The target is ferrous iron transport protein A from Micrococcales.

Target sequence: MTLHESPVGASFRVTAVRLSAPAALRLSEMGIRLGTLAYVSQRAAFGGRVVAVAGSRFALDGGTAGLIDVEALAGRP

Starting binder sequence: MKEVEKKSNEKIYLFGSPESILEEIKKIIKKAEKLAKKTGEITLTFIFFFEDGNKKRVKFKAKESKKSQEKALKLLEKLIRKSEEKNRVELEVQ

Predicted structure:
């Protein structure tokens, strides 16, 4: 599933970033890359999601969230 | 003890289309205005990145007049559309 379908409060692992190579590189430099563990903290504009990674938050719009594949973490980490 | 643990010195990265970034900024400003009524002054610093490697910082004070806020919002919108990395804006809250 993608980050776009993830509910507020869901913990997840990033399994793919299907953005363009430059955009994927920028996200990776900021801490969102294959294997990243995070959770959805809030909704963002345009169907987007705010995700918390370590001590940072990322407000990703719906288009970006739809291009990030995630694996839900069942145990509430 | 740092101000971070009792204040909003966190970084929020905005990533998306110009329209989505502007809408998220408006939501953040409205929340800052509500919080400022209870906690006092809140200053938001928006950092924009440009193709030539330069950065532009815009400060937004939640308690400013509506005229000043409108002027600041127009500047923010202009910068969002001009930045090289339109999908990347950093926010610092003080």
């Amino acid at each position: 599933m993608t980050l776009h379908e993830s509910p507020v409060g869901a913990s997840f692992r990033v399994t793919a970033v299907r953005l363009s190579a430059p955009a994927a590189l920028r996200l990776s430099e900021m801490g969102i890359r294959l294997g990243t563990l995070a959770y959805v903290s809030q909704r963002a504009a345009f169907g987007g999601r705010v995700v918390a990674v370590a001590g940072s938050r990322f407000a990703l719009d719906g288009g970006t969230a739809g291009l990030i594949d995630v694996e839900a973490l069942a145990g509430r980490p | 003890m740092k101000e971070v643990e009792k204040k909003s010195n966190e970084k929020i990265y905005l990533f998306g289309s110009p329209e989505s970034i502007l809408e998220e900024i408006k939501k953040i400003i409205k929340k800052a205005e509500k919080l400022a009524k209870k906690t006092g002054e809140i200053t938001l610093t928006f950092i924009f990145f440009f193709e030539d490697g330069n950065k532009k910082r815009v400060k937004f004070k939640a308690k400013e007049s509506k005229k000043s806020q409108e002027k600041a919002l127009k500047l923010l919108e202009k910068l969002i559309r001009k930045s090289e990395e339109k999908n990347r804006v950093e926010l610092e809250v003080q």

Every structure and outcome here is computed by structure prediction, and none comes from a binding measurement.

## Candidate 1: a loop and the first strand

Problem: What happens when the binder's Glu5 changes to Lys and Tyr13 to Thr?

Solution: The candidate is predicted to bind better, and it becomes the working design. Loop position 5 makes no lasting target contact either way. In the first strand, Thr13 keeps tyrosine's backbone hydrogen bonds to the target's Arg57 and Ala59 and its contacts with Met30 and Phe58, but loses Ser56. Threonine favors strands, which may suit this pairing of backbones. Elsewhere contacts disappear, including the salt bridge from binder Glu10 to target Arg57, so contacts alone don't explain the gain.

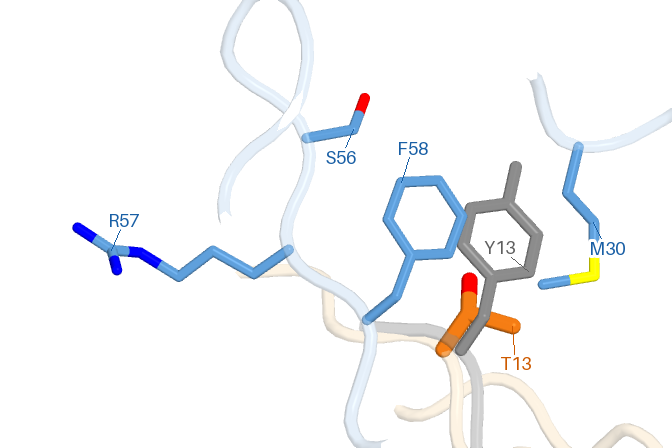
Tyr13 to Thr beside the target's Met30, Ser56, Arg57 and Phe58, with the old side chain gray, the new one orange and target residues blue. Dashes in these pictures mark polar contacts in a single prediction; some don't hold up in repeat predictions, and the text doesn't count them.

## Candidate 2: positions 12 and 85

Problem: How does the binder respond to Ile12 to Leu with Glu85 to Gln?

Solution: Predicted binding is essentially unchanged, and neither change is kept. Ile12 rests against the target's Arg57, while leucine also reaches Phe58 and Ala59. In the second helix, Gln85 loses glutamate's faint contact with target Pro22. Touching more residues brings no net benefit here.

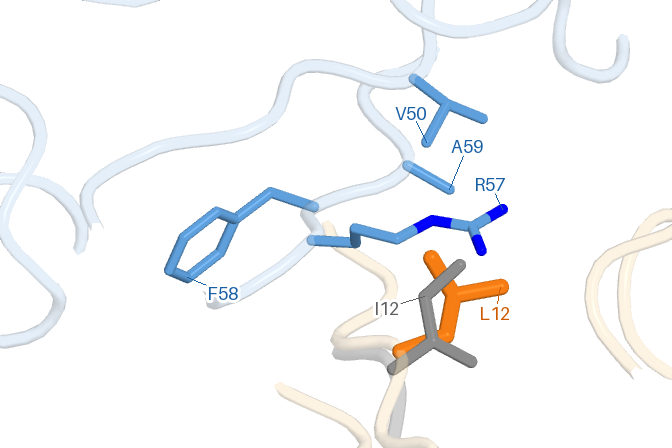
Ile12 to Leu, with the target's Val50, Arg57, Phe58 and Ala59.

## Candidate 3: two acidic side chains

Problem: What if the binder's Ile12 changes to Asp and Lys86 to Glu?

Solution: The pair is predicted to weaken binding severely, leaving no reliably placed complex. In the working design, Lys86 forms a salt bridge with the target's Asp61 and hydrogen bonds with Thr64 and, through backbone, Arg26. Glutamate would put like charges together at Asp61, while Asp12 removes a hydrophobic contact with Arg57. Either could be responsible, and both are dropped.

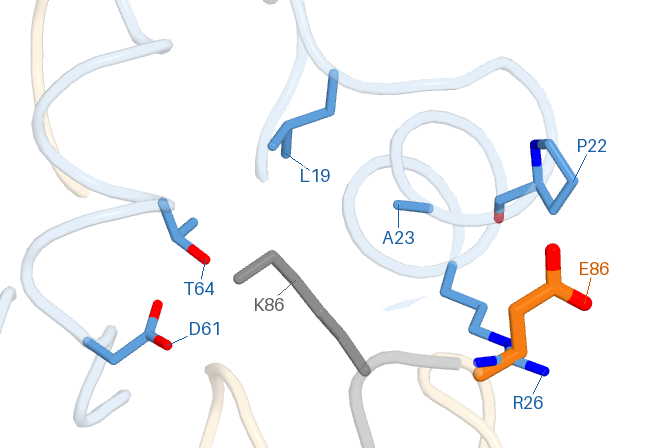
Lys86 to Glu, overlaid on the earlier pose, near the target's Arg26, Asp61 and Thr64.

## Candidate 4: leucine and proline

Problem: How does the binder fare with Phe15 to Leu and Glu24 to Pro?

Solution: It underperforms badly in silico and is discarded, with its position on the target uncertain. Phe15, in the first strand, nestles among the target's Ala23, Arg26, Leu27, Met30, Leu60 and Thr64, and leucine may fill that space less well. Glu24 touches target Ala44 and hydrogen bonds to the backbone of Ala45. Proline cannot make that bond and may distort the binder's first helix.

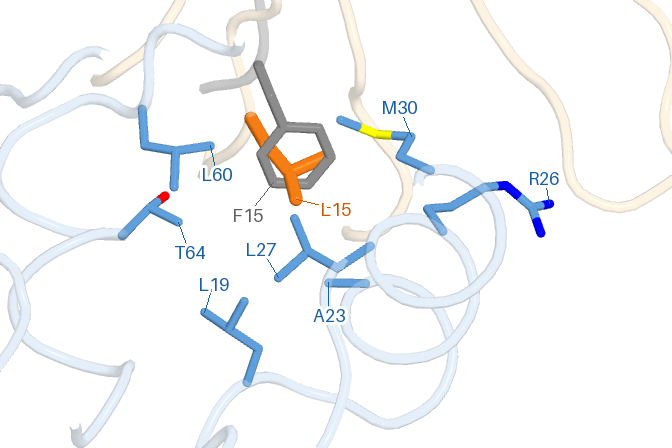
Phe15 to Leu among target residues including Ala23, Leu27, Met30 and Leu60.

## Candidate 5: a charge reversal

Problem: What does the binder's Lys27 to Asp do alone?

Solution: It makes no appreciable difference to predicted binding, so Lys27 stays. From the first helix, lysine only grazes the target's Ala44 and Ala45, and aspartate makes no consistent contact. Charge seems to matter little at this fringe position.

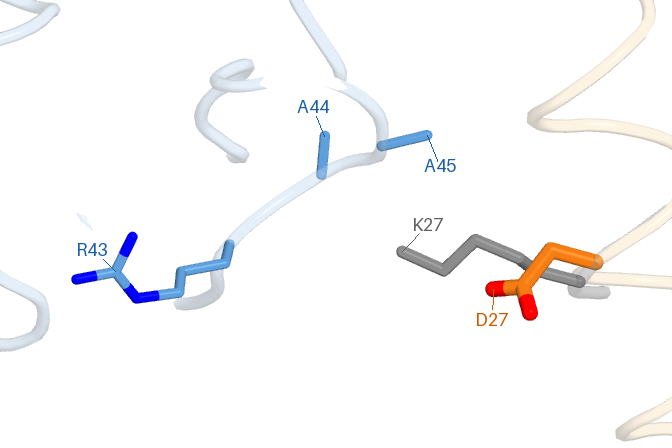
Lys27 to Asp near the target's Arg43, Ala44 and Ala45.

## Candidate 6: two arginines

Problem: What follows from changing the binder's Phe15 to Arg and Lys86 to Arg?

Solution: The candidate is predicted to bind much worse and is set aside. No dependable arrangement emerges. Arg86 preserves the positive charge that pairs with the target's Asp61, so suspicion falls more on Arg15, which would bring a charge into a largely hydrophobic pocket beside the target's own Arg26.

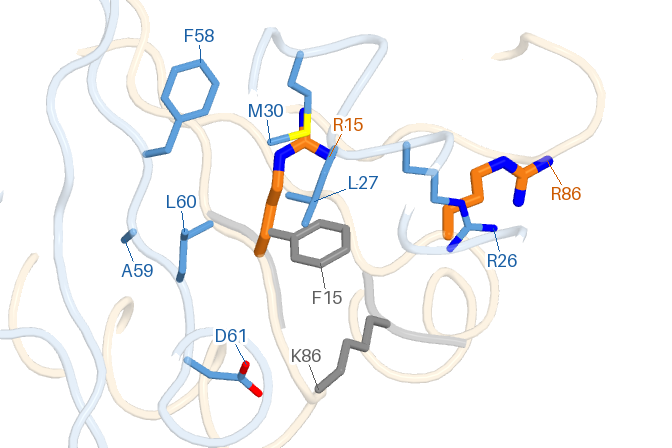
Phe15 to Arg and Lys86 to Arg, overlaid on the earlier pose, with target residues including Arg26, Leu27, Met30 and Asp61.

## Candidate 7: positions 12, 13 and 20

Problem: What is the effect of Ile12 to Met, Thr13 to Tyr and Ser20 to Val in the binder?

Solution: Together they are predicted to impair binding greatly, and none is retained. The binder's placement becomes unclear. Tyr13 fit the starting interface, and Met12 remains hydrophobic, which makes Val20 a plausible culprit. Ser20, in the first helix, lies against the target's Phe46 and hydrogen bonds to Asp61. Valine adds bulk and lacks the hydroxyl.

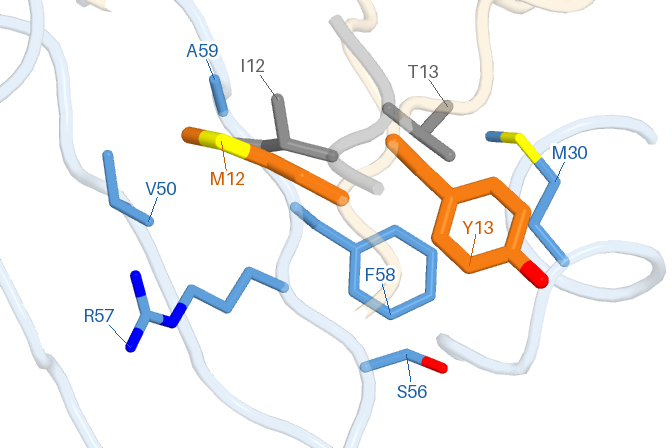
Thr13 to Tyr and Ile12 to Met, with target residues including Met30, Arg57, Phe58 and Ala59.

## Candidate 8: tryptophans and a lysine

Problem: What about the binder's Thr13 to Trp, Phe15 to Lys and Lys27 to Trp?

Solution: This combination underperforms by a wide margin in silico and is dropped. Without a trustworthy complex, the cause is an inference. Lys15 would bury a charge near the target's Leu27 and Leu60, Trp13 might crowd Met30 and Phe58, and Trp27 adds a large ring where lysine had only a glancing contact.

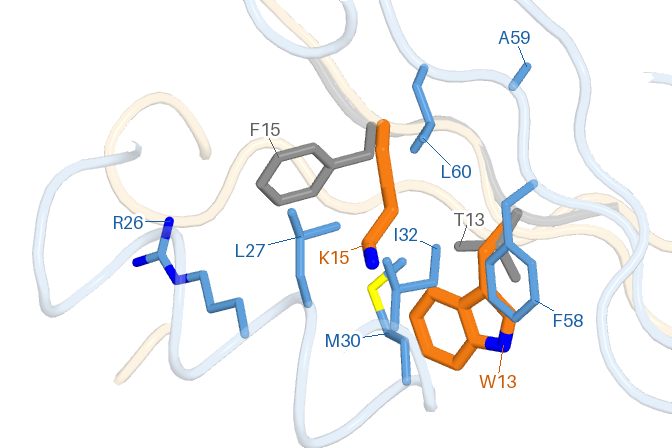
Phe15 to Lys and Thr13 to Trp, overlaid on the earlier pose, near the target's Leu27, Met30, Phe58 and Leu60.

## Candidate 9: two rings

Problem: What comes of the binder's Phe15 to His with Arg88 to Phe?

Solution: The changes are predicted to weaken binding sharply, and the binder finds no convincing position. Histidine is smaller and more polar than phenylalanine, probably a poor match for the hydrophobic pocket. Phe88 also replaces an arginine that leans on the target's Met30 from the fourth strand, so the blame cannot be separated. Neither is kept.

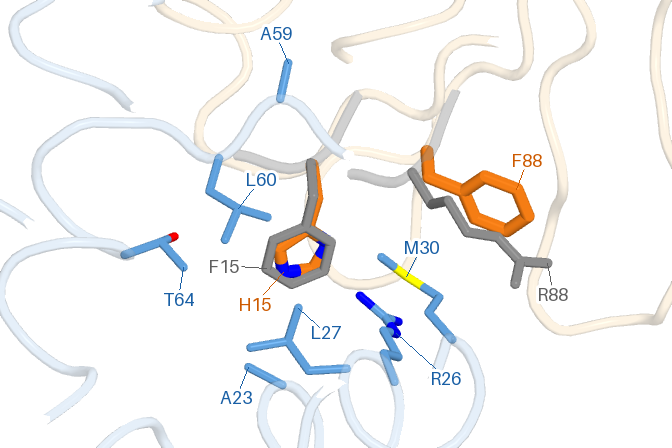
Phe15 to His and Arg88 to Phe, overlaid on the earlier pose, with target residues including Ala23, Leu27, Met30 and Leu60.

## Candidate 10: positions 20, 85 and 88

Problem: How do Ser20 to Ile, Glu85 to Tyr and Arg88 to Met affect the binder?

Solution: It is predicted to bind far worse, so the working design stands. No reliable interface forms. Like valine, Ile20 puts a branched hydrocarbon beside the target's Phe46 and Asp61, where room may be short. The changes at 85 and 88, previously near target Pro22 and Met30, could also contribute.

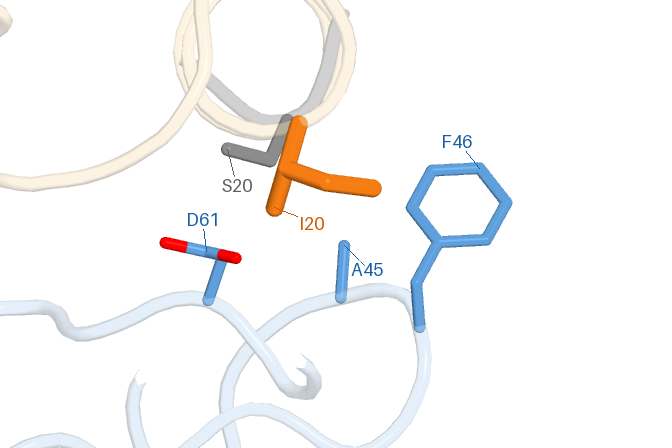
Ser20 to Ile beside the target's Ala45, Phe46 and Asp61.

## Candidate 11: the first strand and helix

Problem: What if the binder takes Ile12 to Val, Glu19 to Leu and Glu24 to Arg?

Solution: The candidate underperforms in silico and is not carried forward. Its placement is too uncertain to show new contacts. Val12 shortens the side chain against the target's Arg57, and Leu19 replaces a residue that only brushes Phe46. Arg24 may be too long for glutamate's place by target Ala44 and Ala45.

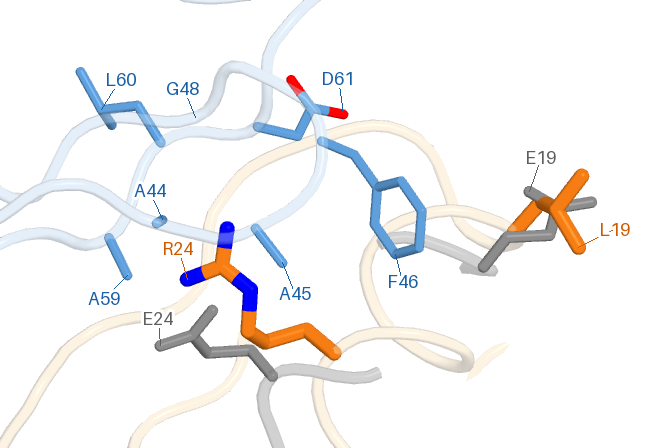
Glu24 to Arg and Glu19 to Leu, with target residues including Ala44, Ala45, Phe46 and Asp61.

## Candidate 12: a change in each helix

Problem: What results from the binder's Ser20 to Leu and Lys86 to Pro?

Solution: These changes are predicted to impair binding, and both are dropped. The complex is again poorly defined. Each removes a partner of the target's Asp61: serine's hydrogen bond and lysine's salt bridge. Leu20 also adds bulk, while Pro86 may disturb the second helix.

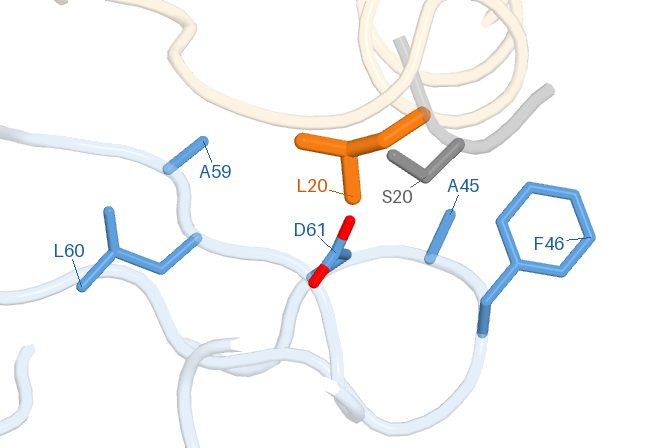
Ser20 to Leu near the target's Phe46, Ala59, Leu60 and Asp61.

## Candidate 13: positions 14, 20 and 88

Problem: How does the binder do with Leu14 to Ile, Ser20 to Gly and Arg88 to His?

Solution: It outperforms the working design in silico and replaces it. Ile14 sits firmly against the target's Ala59, which leucine only skimmed, and His88 keeps the contact with Met30. Gly20 gives up Phe46 and the hydrogen bond to Asp61, so that bond appears dispensable. Meanwhile, the binder's Glu10 regains its salt bridge with target Arg57, Phe15 reaches Leu19, and Glu24 reaches Ala59.

Glycine may let the helix settle closer, consistent with the poor showing of candidates carrying Val, Ile or Leu there. No change is tested alone, however.

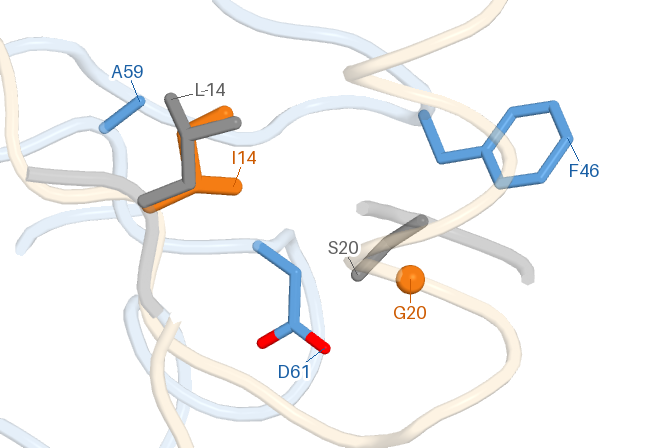
Ser20 to Gly and Leu14 to Ile, with the target's Phe46, Ala59 and Asp61.

## Candidate 14: glutamate at 15

Problem: What does the binder's Phe15 to Glu do by itself?

Solution: It is predicted to weaken binding drastically, with no credible complex, so Phe15 stays. This time the effect belongs to a single position. Phenylalanine lies among the target's Leu19, Ala23, Leu27, Met30, Leu60 and Thr64. Glutamate would lose the ring's hydrophobic surface and probably pay heavily to bury its charge.

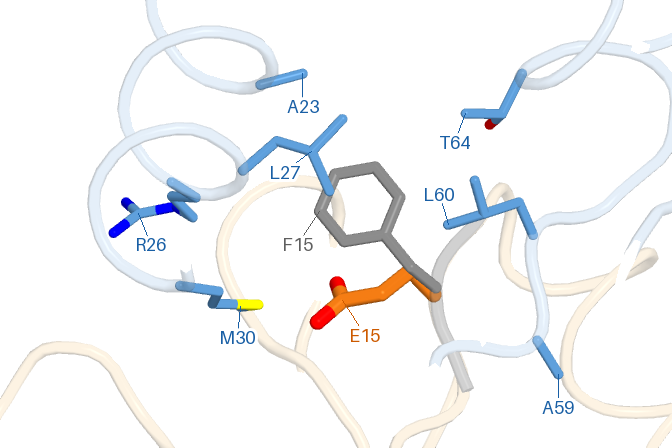
Phe15 to Glu, overlaid on the earlier pose, among target residues including Ala23, Leu27, Met30 and Leu60.

## Candidate 15: leucine at 24

Problem: And what does the binder's Glu24 to Leu do by itself?

Solution: It is predicted to strengthen binding and joins the working design. Leucine loses the hydrogen bond to the target's Ala45 backbone, but keeps contact with Ala44, Ala45 and Ala59 and adds Asp61. This alanine-rich surface likely suits a hydrophobic side chain, and removing a negative charge near Asp61 may help. Leucine also favors helices, unlike the proline tried earlier, and is uncharged, unlike the arginine.

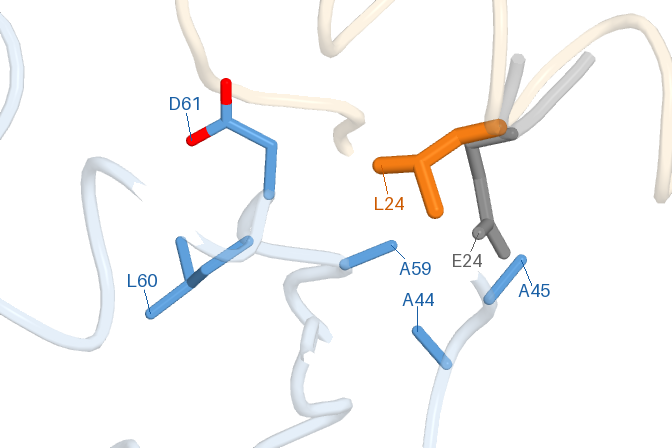
Glu24 to Leu against the target's Ala44, Ala45, Ala59, Leu60 and Asp61.

## Candidate 16: positions 27 and 60

Problem: What happens when the binder's Lys27 changes to Asp and Phe60 to Leu?

Solution: The candidate is predicted to bind better, and both changes are kept. Asp27 touches the target's Ala45, as lysine now does, while binder position 60, in the third strand, has no persistent target contact before or after. The binder's Leu24 trades target Ala45 for target Leu60.

Asp27 alone was neutral earlier, which hints that Phe60 to Leu adjusts the binder's own fold. The surrounding sequence has since changed, though, so the credit remains uncertain.

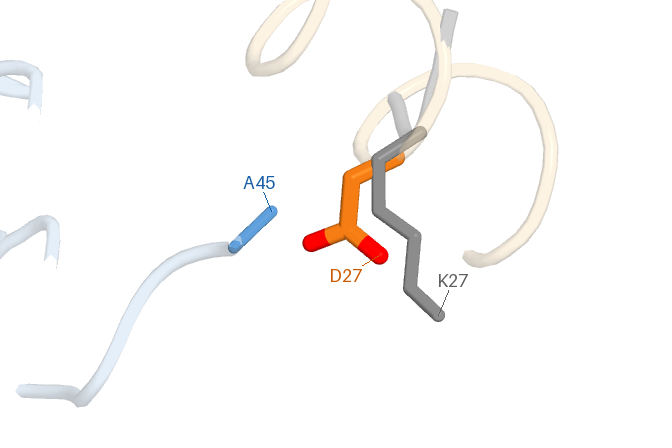
Lys27 to Asp beside the target's Ala45.

## Candidate 17: two lysines

Problem: What is the effect of the binder's Phe50 to Lys and Ser83 to Lys?

Solution: The pair is predicted to impair binding and is discarded. Neither position, in the second strand and second helix respectively, holds a target contact before or after, yet binder Asn87 loses touch with target Ala23. The effect is presumably indirect, perhaps because Phe50 helps support the binder's fold.

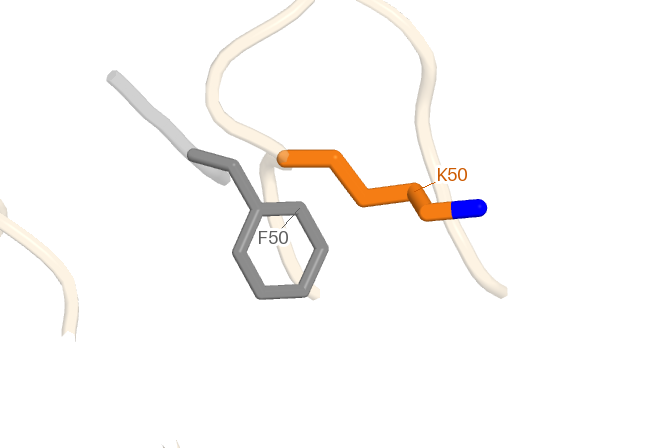
Phe50 to Lys, with no target residue close enough to be drawn.

## The resulting design

Candidate 16 is the best overall. It is predicted to bind far better than the starting binder, with a confidently modelled interface. It carries Glu5 to Lys, Tyr13 to Thr, Leu14 to Ile, Ser20 to Gly, Glu24 to Leu, Lys27 to Asp, Phe60 to Leu and Arg88 to His.

Final binder sequence: MKEVKKKSNEKITIFGSPEGILELIKDIIKKAEKLAKKTGEITLTFIFFFEDGNKKRVKLKAKESKKSQEKALKLLEKLIRKSEEKNHVELEVQ

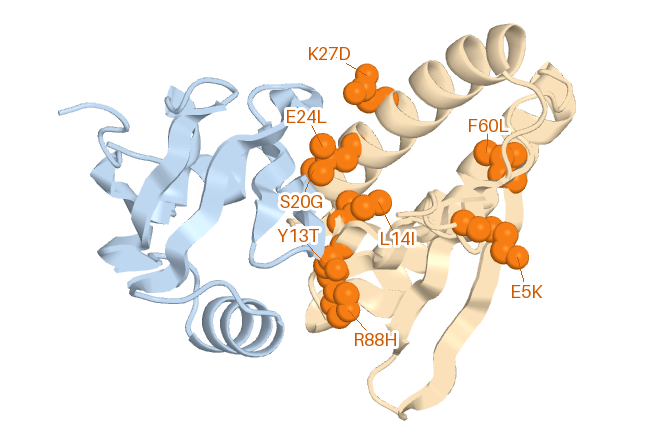
The whole final complex, with the target pale blue, the binder pale orange and side chains that differ from the start as orange spheres.

## What this target wants

The predictions favor a binder strand that pairs with the target's backbone at Arg57, Ala59 and Asp61, using binder positions 13 and 15. Threonine serves well at 13. Phe15 anchors the strand in the pocket lined by the target's Leu19, Ala23, Leu27, Met30, Leu60 and Thr64, and every candidate replacing it fares much worse. Nearby, a hydrophobic residue at 12 and Glu10's salt bridge engage target Arg57.

On the binder's first helix, the predictions favor a very small residue at 20 and leucine at 24, facing the target's Ala59 to Asp61. Glu23 rests on target Phe46, and position 27 accepts either charge. On the other flank, binder Asn87 and His88 cover target Ala23 and Met30. Lys86 is retained, but it ends up near the like-charged target Arg26, and its importance is never isolated.

The predictions argue against charge at binder position 15 and, more tentatively because those changes come in combinations, against bulk at 20, proline in the helices and lysines at 50 and 83.